Student: The target is a putative auto-transporter adhesin head GIN domain-containing protein from Sphingobacteriaceae: MKNSIKNLFVAALTIVALSSATTSASATENNVSYTALTQVKNITKIAVSGNVKLILIQDEKESIEVFDKYYEHNALVQQQGTELRISSFSKDVLTIIAHVNNISSIEASNTSSVATAGKFNLLDLKVVLRDSASASINANTVNLITTINDGTNLNLEGTTENHVAVLGNEAKLKMDEFASENANISIARTADYARNLSRYEDLKIDLLEKLF

The starting design is a 71-residue minibinder: SSEVYEIAISFVEMARESDMPRSMLEFLSEDLLYMYENPDEQYGFDEDEEPEAKEELKEAYEEAQELIEAQ

Predicted starting complex, target first:
Amino acid sequence: MKNSIKNLFVAALTIVALSSATTSASATENNVSYTALTQVKNITKIAVSGNVKLILIQDEKESIEVFDKYYEHNALVQQQGTELRISSFSKDVLTIIAHVNNISSIEASNTSSVATAGKFNLLDLKVVLRDSASASINANTVNLITTINDGTNLNLEGTTENHVAVLGNEAKLKMDEFASENANISIARTADYARNLSRYEDLKIDLLEKLF
Amino acid sequence: SSEVYEIAISFVEMARESDMPRSMLEFLSEDLLYMYENPDEQYGFDEDEEPEAKEELKEAYEEAQELIEAQ
């Protein structure tokens, strides 16, 4: 029998204030439980893939709440250096709340979604969406780079001094509540777009050389 | 209970038996390779078992790469 060392309950889906507290709750949402990961620190990059709903909250104390006490059957949540990496192979949506302090990169792929709760204040932020991923980002930044492929959706709110956006013809960028002092928005051909986003291929080549 | 590196390896077995999307397989492959290059207690590496765990991770990474190429 697997023992869950931490059973943290949220009494309601009003989530923000409960991230670092251990609370047993009689939830009106019935049997909502989560696993708290409090040993994370210095998260500056986020990569998420699979059927994950990731909610980001800006907080000086960093922690991760995974809303499934058995998530390890179908998902990985782990930190690689300063990168928080989340993947789920489940057909069900895995909800995760991440309390992070100062991030510079968000990458989402497959069917994942990323949303901010509240407004982030950051210097530089890069947002990359691939496959069918979506994001809703409310942030004040100095430099914002957004690169979104066909089939992805990005909603931006907040402000920036400089916005550089590259999107595919069938990507959707919504900026109704977003203001920039300077903007450079372009439509990329798929081949050039994919090449510029192939961080995995570059990393793979470097790591393969270390294996041999 | 299973360690993180063992769980990651088990998802390669899942990929063998199902139609895992290429992007997910690539994401998993990066995780396997990183764990191989950067053993860490968070992944479940025991000092006495580290050589065996690294060999298993290497084999899983190679299998994941073969699955990617077959698509």

How does it sit?

Tutor: Every structure and outcome here is a computed prediction, with no experiment behind it. The binder's second helix lies across the target's strands, placing M24, F27 and D31 against them, and also meets the target helix carrying Y200 and L207. The binder's first helix covers target L76 and F89, while its third touches target Y200.

Student: What happens with D31Y, L33F and Y43L?

Tutor: They are predicted to destabilize the complex severely, leaving no reliable pose. Binder D31 forms a salt bridge with target R85 and hydrogen bonds with Q78 and Q80, a network that bulky, neutral tyrosine probably disrupts. But binder L33, against target L207, and binder Y43, bonded to the target's Q79 backbone, change too, so the cause is uncertain.

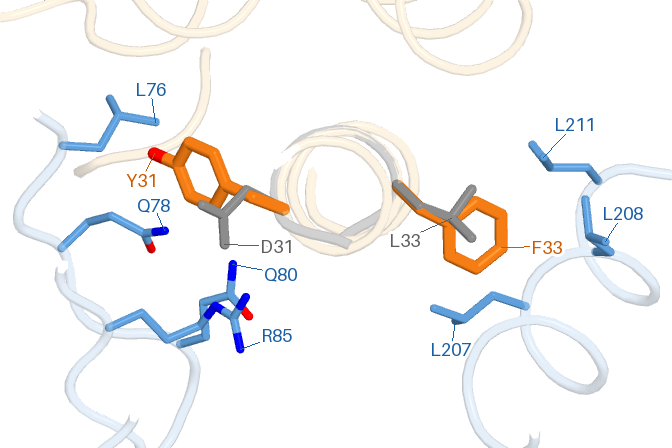
D31Y and L33F overlaid on the earlier pose near target Q78, R85 and L207, with old side chains gray, new ones orange and target residues blue. Only one of the repeated predictions is pictured each time, with dashes for its possible hydrogen bonds; the text follows the consensus of the predictions, so the two can differ.

Student: And M24V with F27M?

Tutor: Strong destabilization is predicted, and the binder's placement becomes uncertain. Binder M24 normally rests on target S49, G50, F89 and N110, while binder F27 spans target strand residues 47–49 and 85–87. A short valine and a flexible methionine may cover that surface poorly.

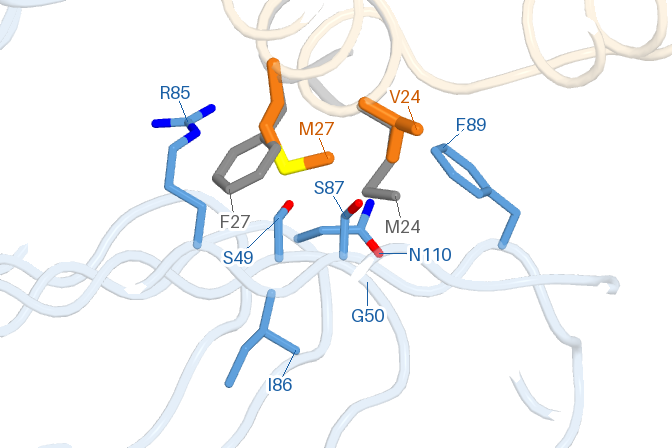
F27M and M24V overlaid on the earlier pose near target S49, S87 and F89.

Student: What about E30V, E37I and Q42E?

Tutor: These are predicted to destabilize the complex. Valine keeps the packing at position 30 but loses the salt bridges to target R85 and R199. The loop glutamate loses the hydrogen bond to target Q79. Isoleucine adds contact with target L211, apparently too little to compensate.

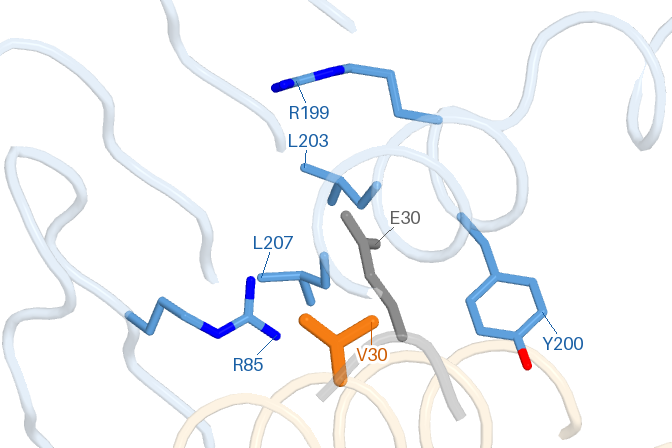
E30V beside target R85, R199, Y200 and L203.

Student: Y34H with Q42E?

Tutor: The prediction is a less stable complex. Histidine still lies against target Q80 but lacks tyrosine's hydrogen bond to the G81 backbone, perhaps because it is shorter. Binder positions 42, 30 and 65 also lose polar contacts.

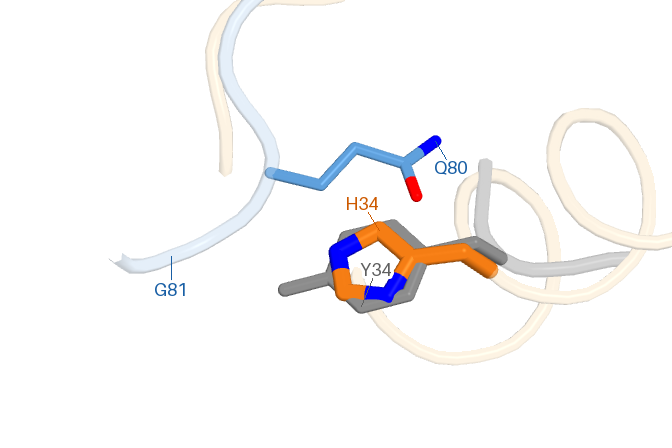
Y34H beside target Q80 and G81.

Student: How do M24H, E26L and D31T fare?

Tutor: They are predicted to destabilize the complex greatly, and no dependable pose emerges. Histidine may fit poorly where methionine meets target G50, and threonine lacks the charge to pair with target R85. The replacement at 26, beside target Y200, could also contribute.

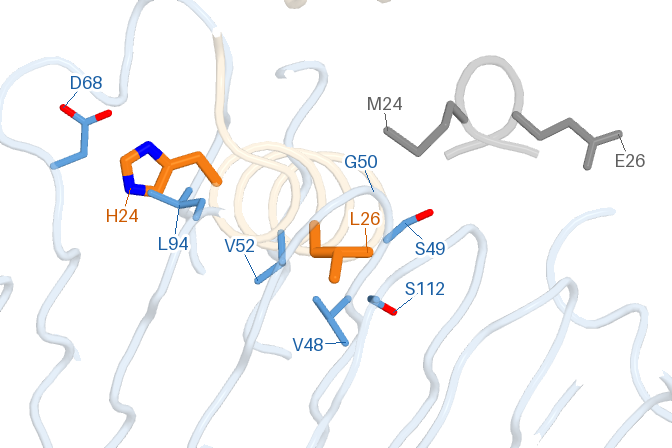
M24H and E26L overlaid on the earlier pose near target V48, S49 and G50.

Student: E26R with E30M?

Tutor: This pair is predicted to destabilize the complex. Both positions still touch target Y200, but methionine cannot form salt bridges with target R85 and R199. As with valine, packing alone seems a poor substitute for glutamate at 30.

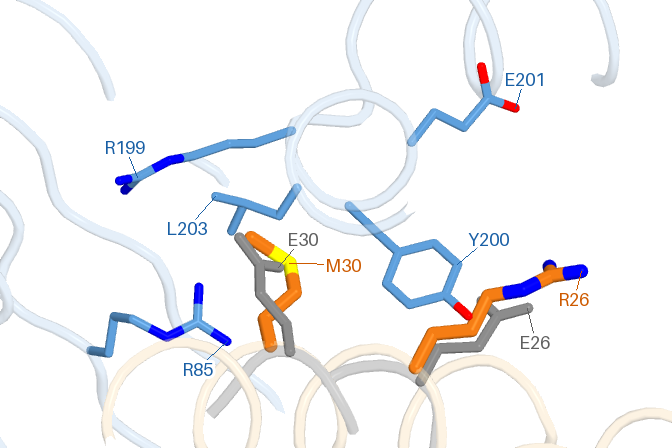
E30M and E26R near target R85, R199 and Y200.

Student: What does F11L do alone?

Tutor: Predicted stability is about unchanged, so the starting design stays. In the first helix, leucine keeps contact with target N74, L76 and F89 while giving up H73 and A75. An aromatic ring appears dispensable here.

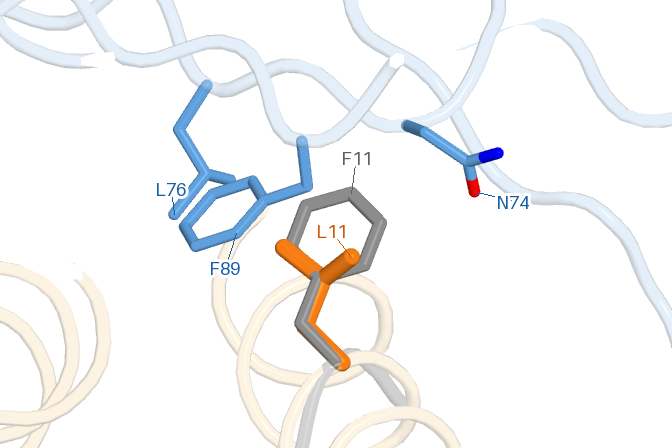
F11L against target N74, L76 and F89, with the old binder overlaid on the new pose.

Student: And E3T with V4I?

Tutor: Together they are predicted to stabilize the complex, giving the best design so far. Valine only grazes target L76, whereas the larger isoleucine settles against Q78. Position 3 has no lasting target contact either way, so V4I is the likelier contributor, though it is not tested alone.

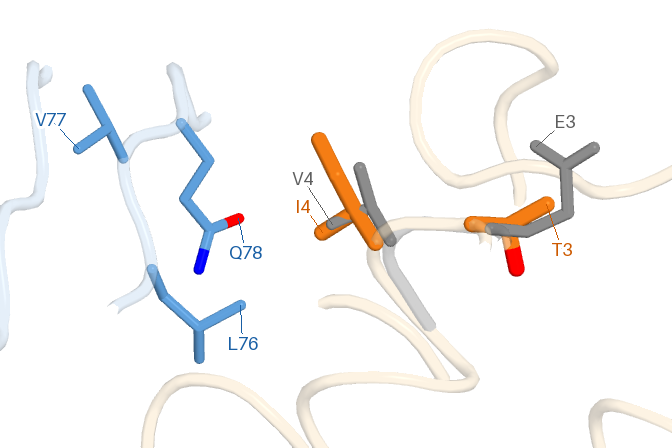
V4I and E3T with target L76, V77 and Q78, the old binder overlaid on the new pose.

Student: Building on that, what about A8L?

Tutor: It is predicted to destabilize the complex. Leucine presses on target L76, which alanine now only brushes, but binder I7 loses its own contact there. The larger side chain may displace its neighbor.

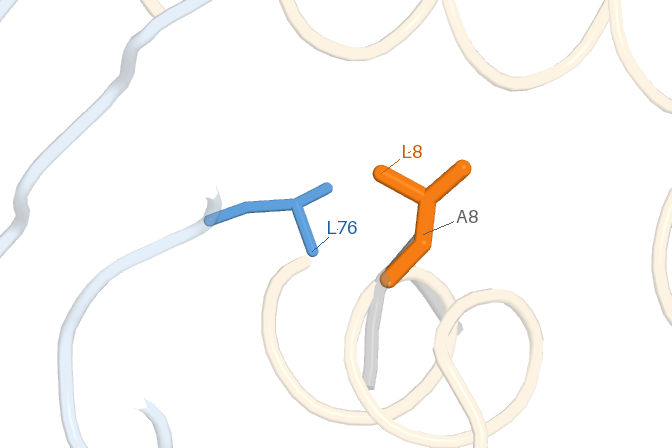
A8L beside target L76, with the old binder overlaid on the new pose.

Student: S1V, M24E and D31E?

Tutor: A large destabilization is predicted, with no trustworthy pose. Binder S1 hardly meets target E72, so suspicion falls on the others. Position 24 gains a charge beside target F89, and the longer acid at 31 may misalign with target Q78, Q80 and R85.

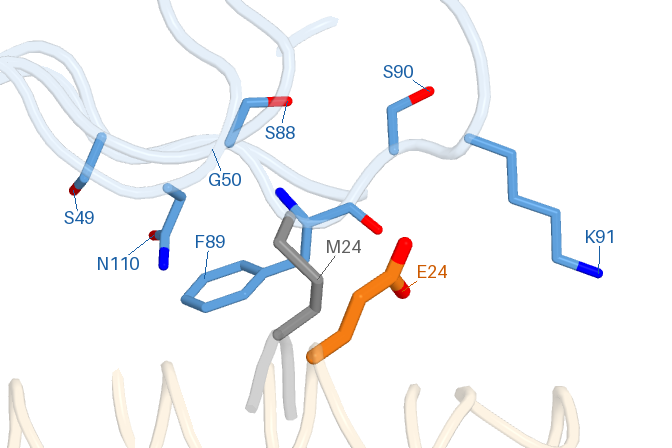
M24E near target S49, G50, F89 and N110.

Student: What does M14R do?

Tutor: It is predicted to stabilize the complex and is carried forward. Methionine leans on target F89; with the pose shifted, arginine instead hydrogen-bonds to target N74 and the H73 backbone. Its long reach and hydrogen-bond donors seem to suit this polar patch.

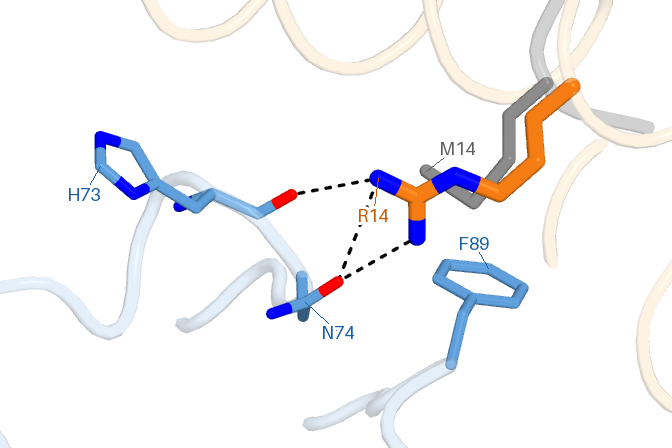
M14R near target H73, N74 and F89.

Student: How about T3E, I7R and S29A?

Tutor: Further stabilization is predicted, making this the best design so far. Arginine keeps isoleucine's contacts with target E72 and L76, adding a salt bridge to E72 and a hydrogen bond to the A75 backbone. Alanine meets target Y200, where serine has no steady partner, and position 3 reverts without making contact. The pose shifts, pairing binder R22 with target E201 but bringing binder E26 near that same negative charge.

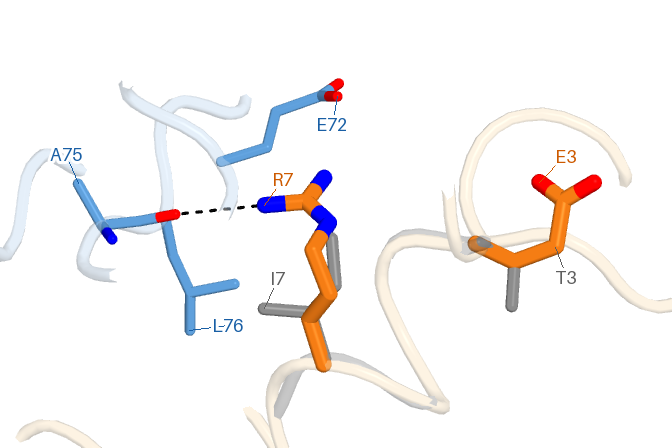
I7R and T3E with target E72, A75 and L76, the old binder overlaid on the new pose.

Student: A8F, D31T and E37W?

Tutor: These are predicted to destabilize the complex sharply, and the binder cannot be placed with confidence. The acids that pair with target R85 and K210 are both removed, while phenylalanine may crowd target L76. Any of the three could be responsible.

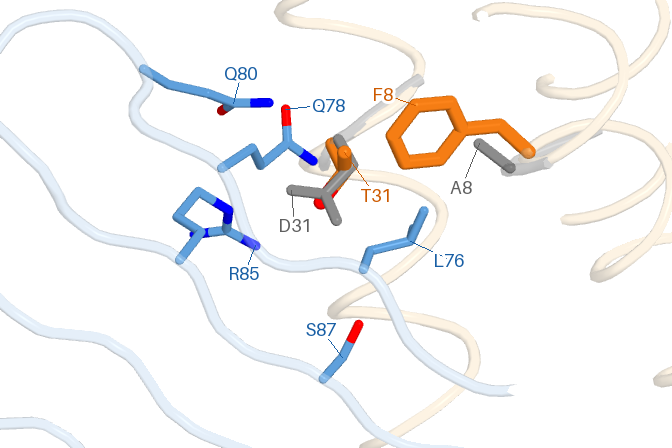
D31T and A8F overlaid on the earlier pose near target L76, Q78, Q80 and R85.

Student: What of F11I, R22I and F27Y?

Tutor: The complex is predicted to be far less stable. Tyrosine adds hydrogen bonds to the target backbone at A47 and I86, yet the pose shifts. Position 11 covers less of the target, position 22 loses its salt bridge to target E201, and binder R7 loses target E72. New hydrogen bonds need not mean a better interface.

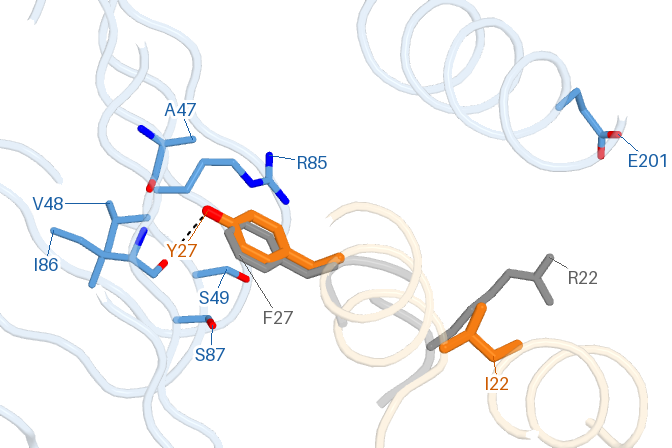
F27Y and R22I with target A47, I86 and E201.

Student: R7I with M24N?

Tutor: They are predicted to destabilize the complex. Isoleucine gives up arginine's polar bonds to target E72 and A75. Asparagine hydrogen-bonds to target N110 but no longer covers S49 and G50, and the pose moves.

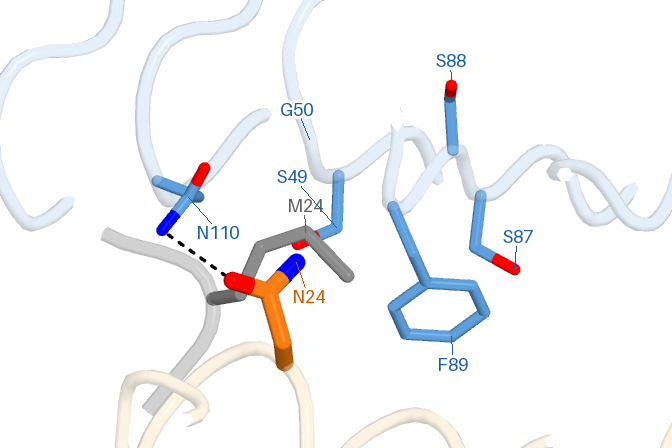
M24N near target S49, G50, F89 and N110.

Student: And R7I by itself?

Tutor: That too is predicted to destabilize the complex. Packing against target E72 and L76 survives, but the salt bridge and backbone hydrogen bond vanish, and binder I4 leaves target Q78. This isolates a benefit from arginine, probably through those polar bonds.

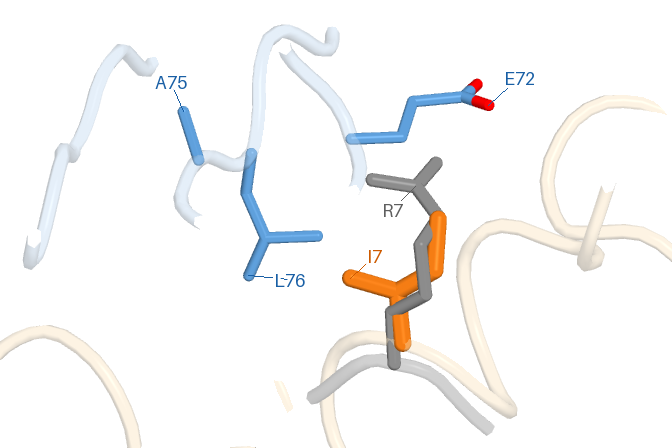
R7I beside target E72, A75 and L76.

Student: F11I, A29G and L33I?

Tutor: Destabilization is the prediction. Position 11 loses target H73 and A75, although leucine does so at no apparent cost. Glycine loses target Y200, while position 33 keeps target L203 and L207. Glycine and beta-branched isoleucines may also suit the helices less well.

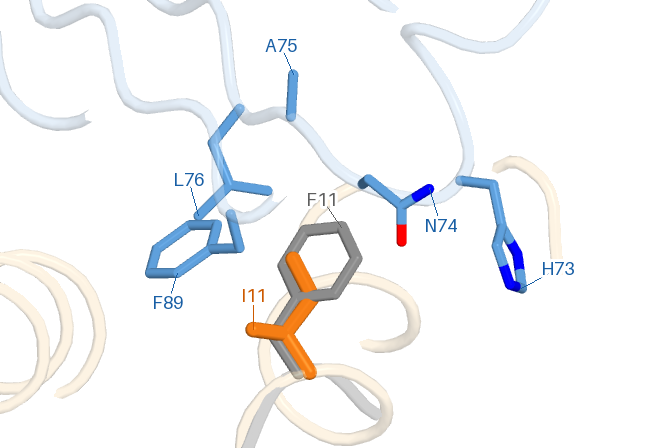
F11I near target H73, A75, L76 and F89, with the old binder overlaid on the new pose.

Student: What about F27Y with E30D?

Tutor: The pair is predicted to destabilize the complex. Tyrosine again bonds to the target's A47 and I86 backbone, and again the pose shifts. Aspartate keeps the charge but scarcely reaches target R85, suggesting that length also matters at 30.

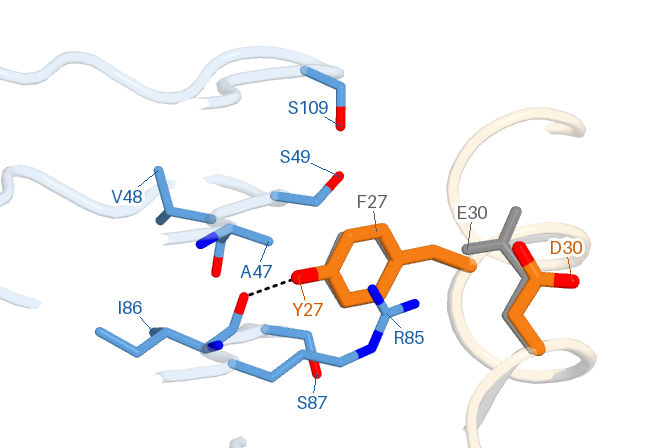
F27Y and E30D near target A47, R85 and I86, with the old binder overlaid on the new pose.

Student: Which design is best overall?

Tutor: The one carrying V4I, I7R, M14R and S29A, predicted to form a much more stable complex than the start: SSEIYERAISFVERARESDMPRSMLEFLAEDLLYMYENPDEQYGFDEDEEPEAKEELKEAYEEAQELIEAQ

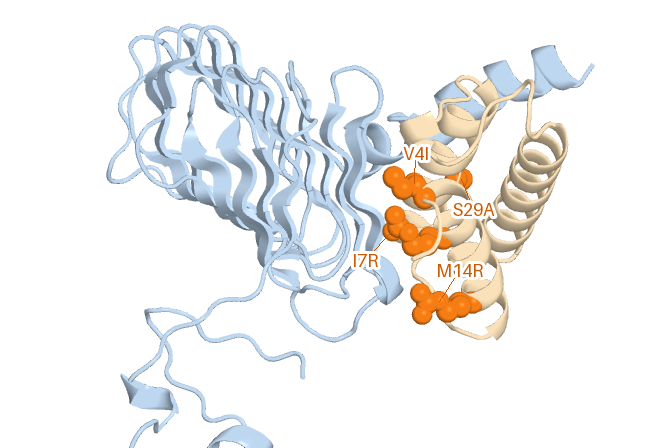
The whole final complex, with the target pale blue, the binder pale orange and side chains that differ from the start as orange spheres.

Student: So what does this target want from a binder?

Tutor: In the binder's first helix, the predictions favor arginines at 7 and 14, facing the target's 72–75 stretch; single replacements support both. They also favor a small residue at 8, phenylalanine or leucine at 11, and probably isoleucine at 4.

In the second helix, they favor hydrophobic M24 and F27 on the target's strands, E30 and D31 paired with target R85, alanine at 29 against target Y200, and binder Y34 reaching target G81. These preferences are less certain, because they come from combined replacements. The predictions argue against bulk at 8, shorter or polar residues at 24, methionine or tyrosine at 27, and changing the charge or length of the acids at 30 and 31.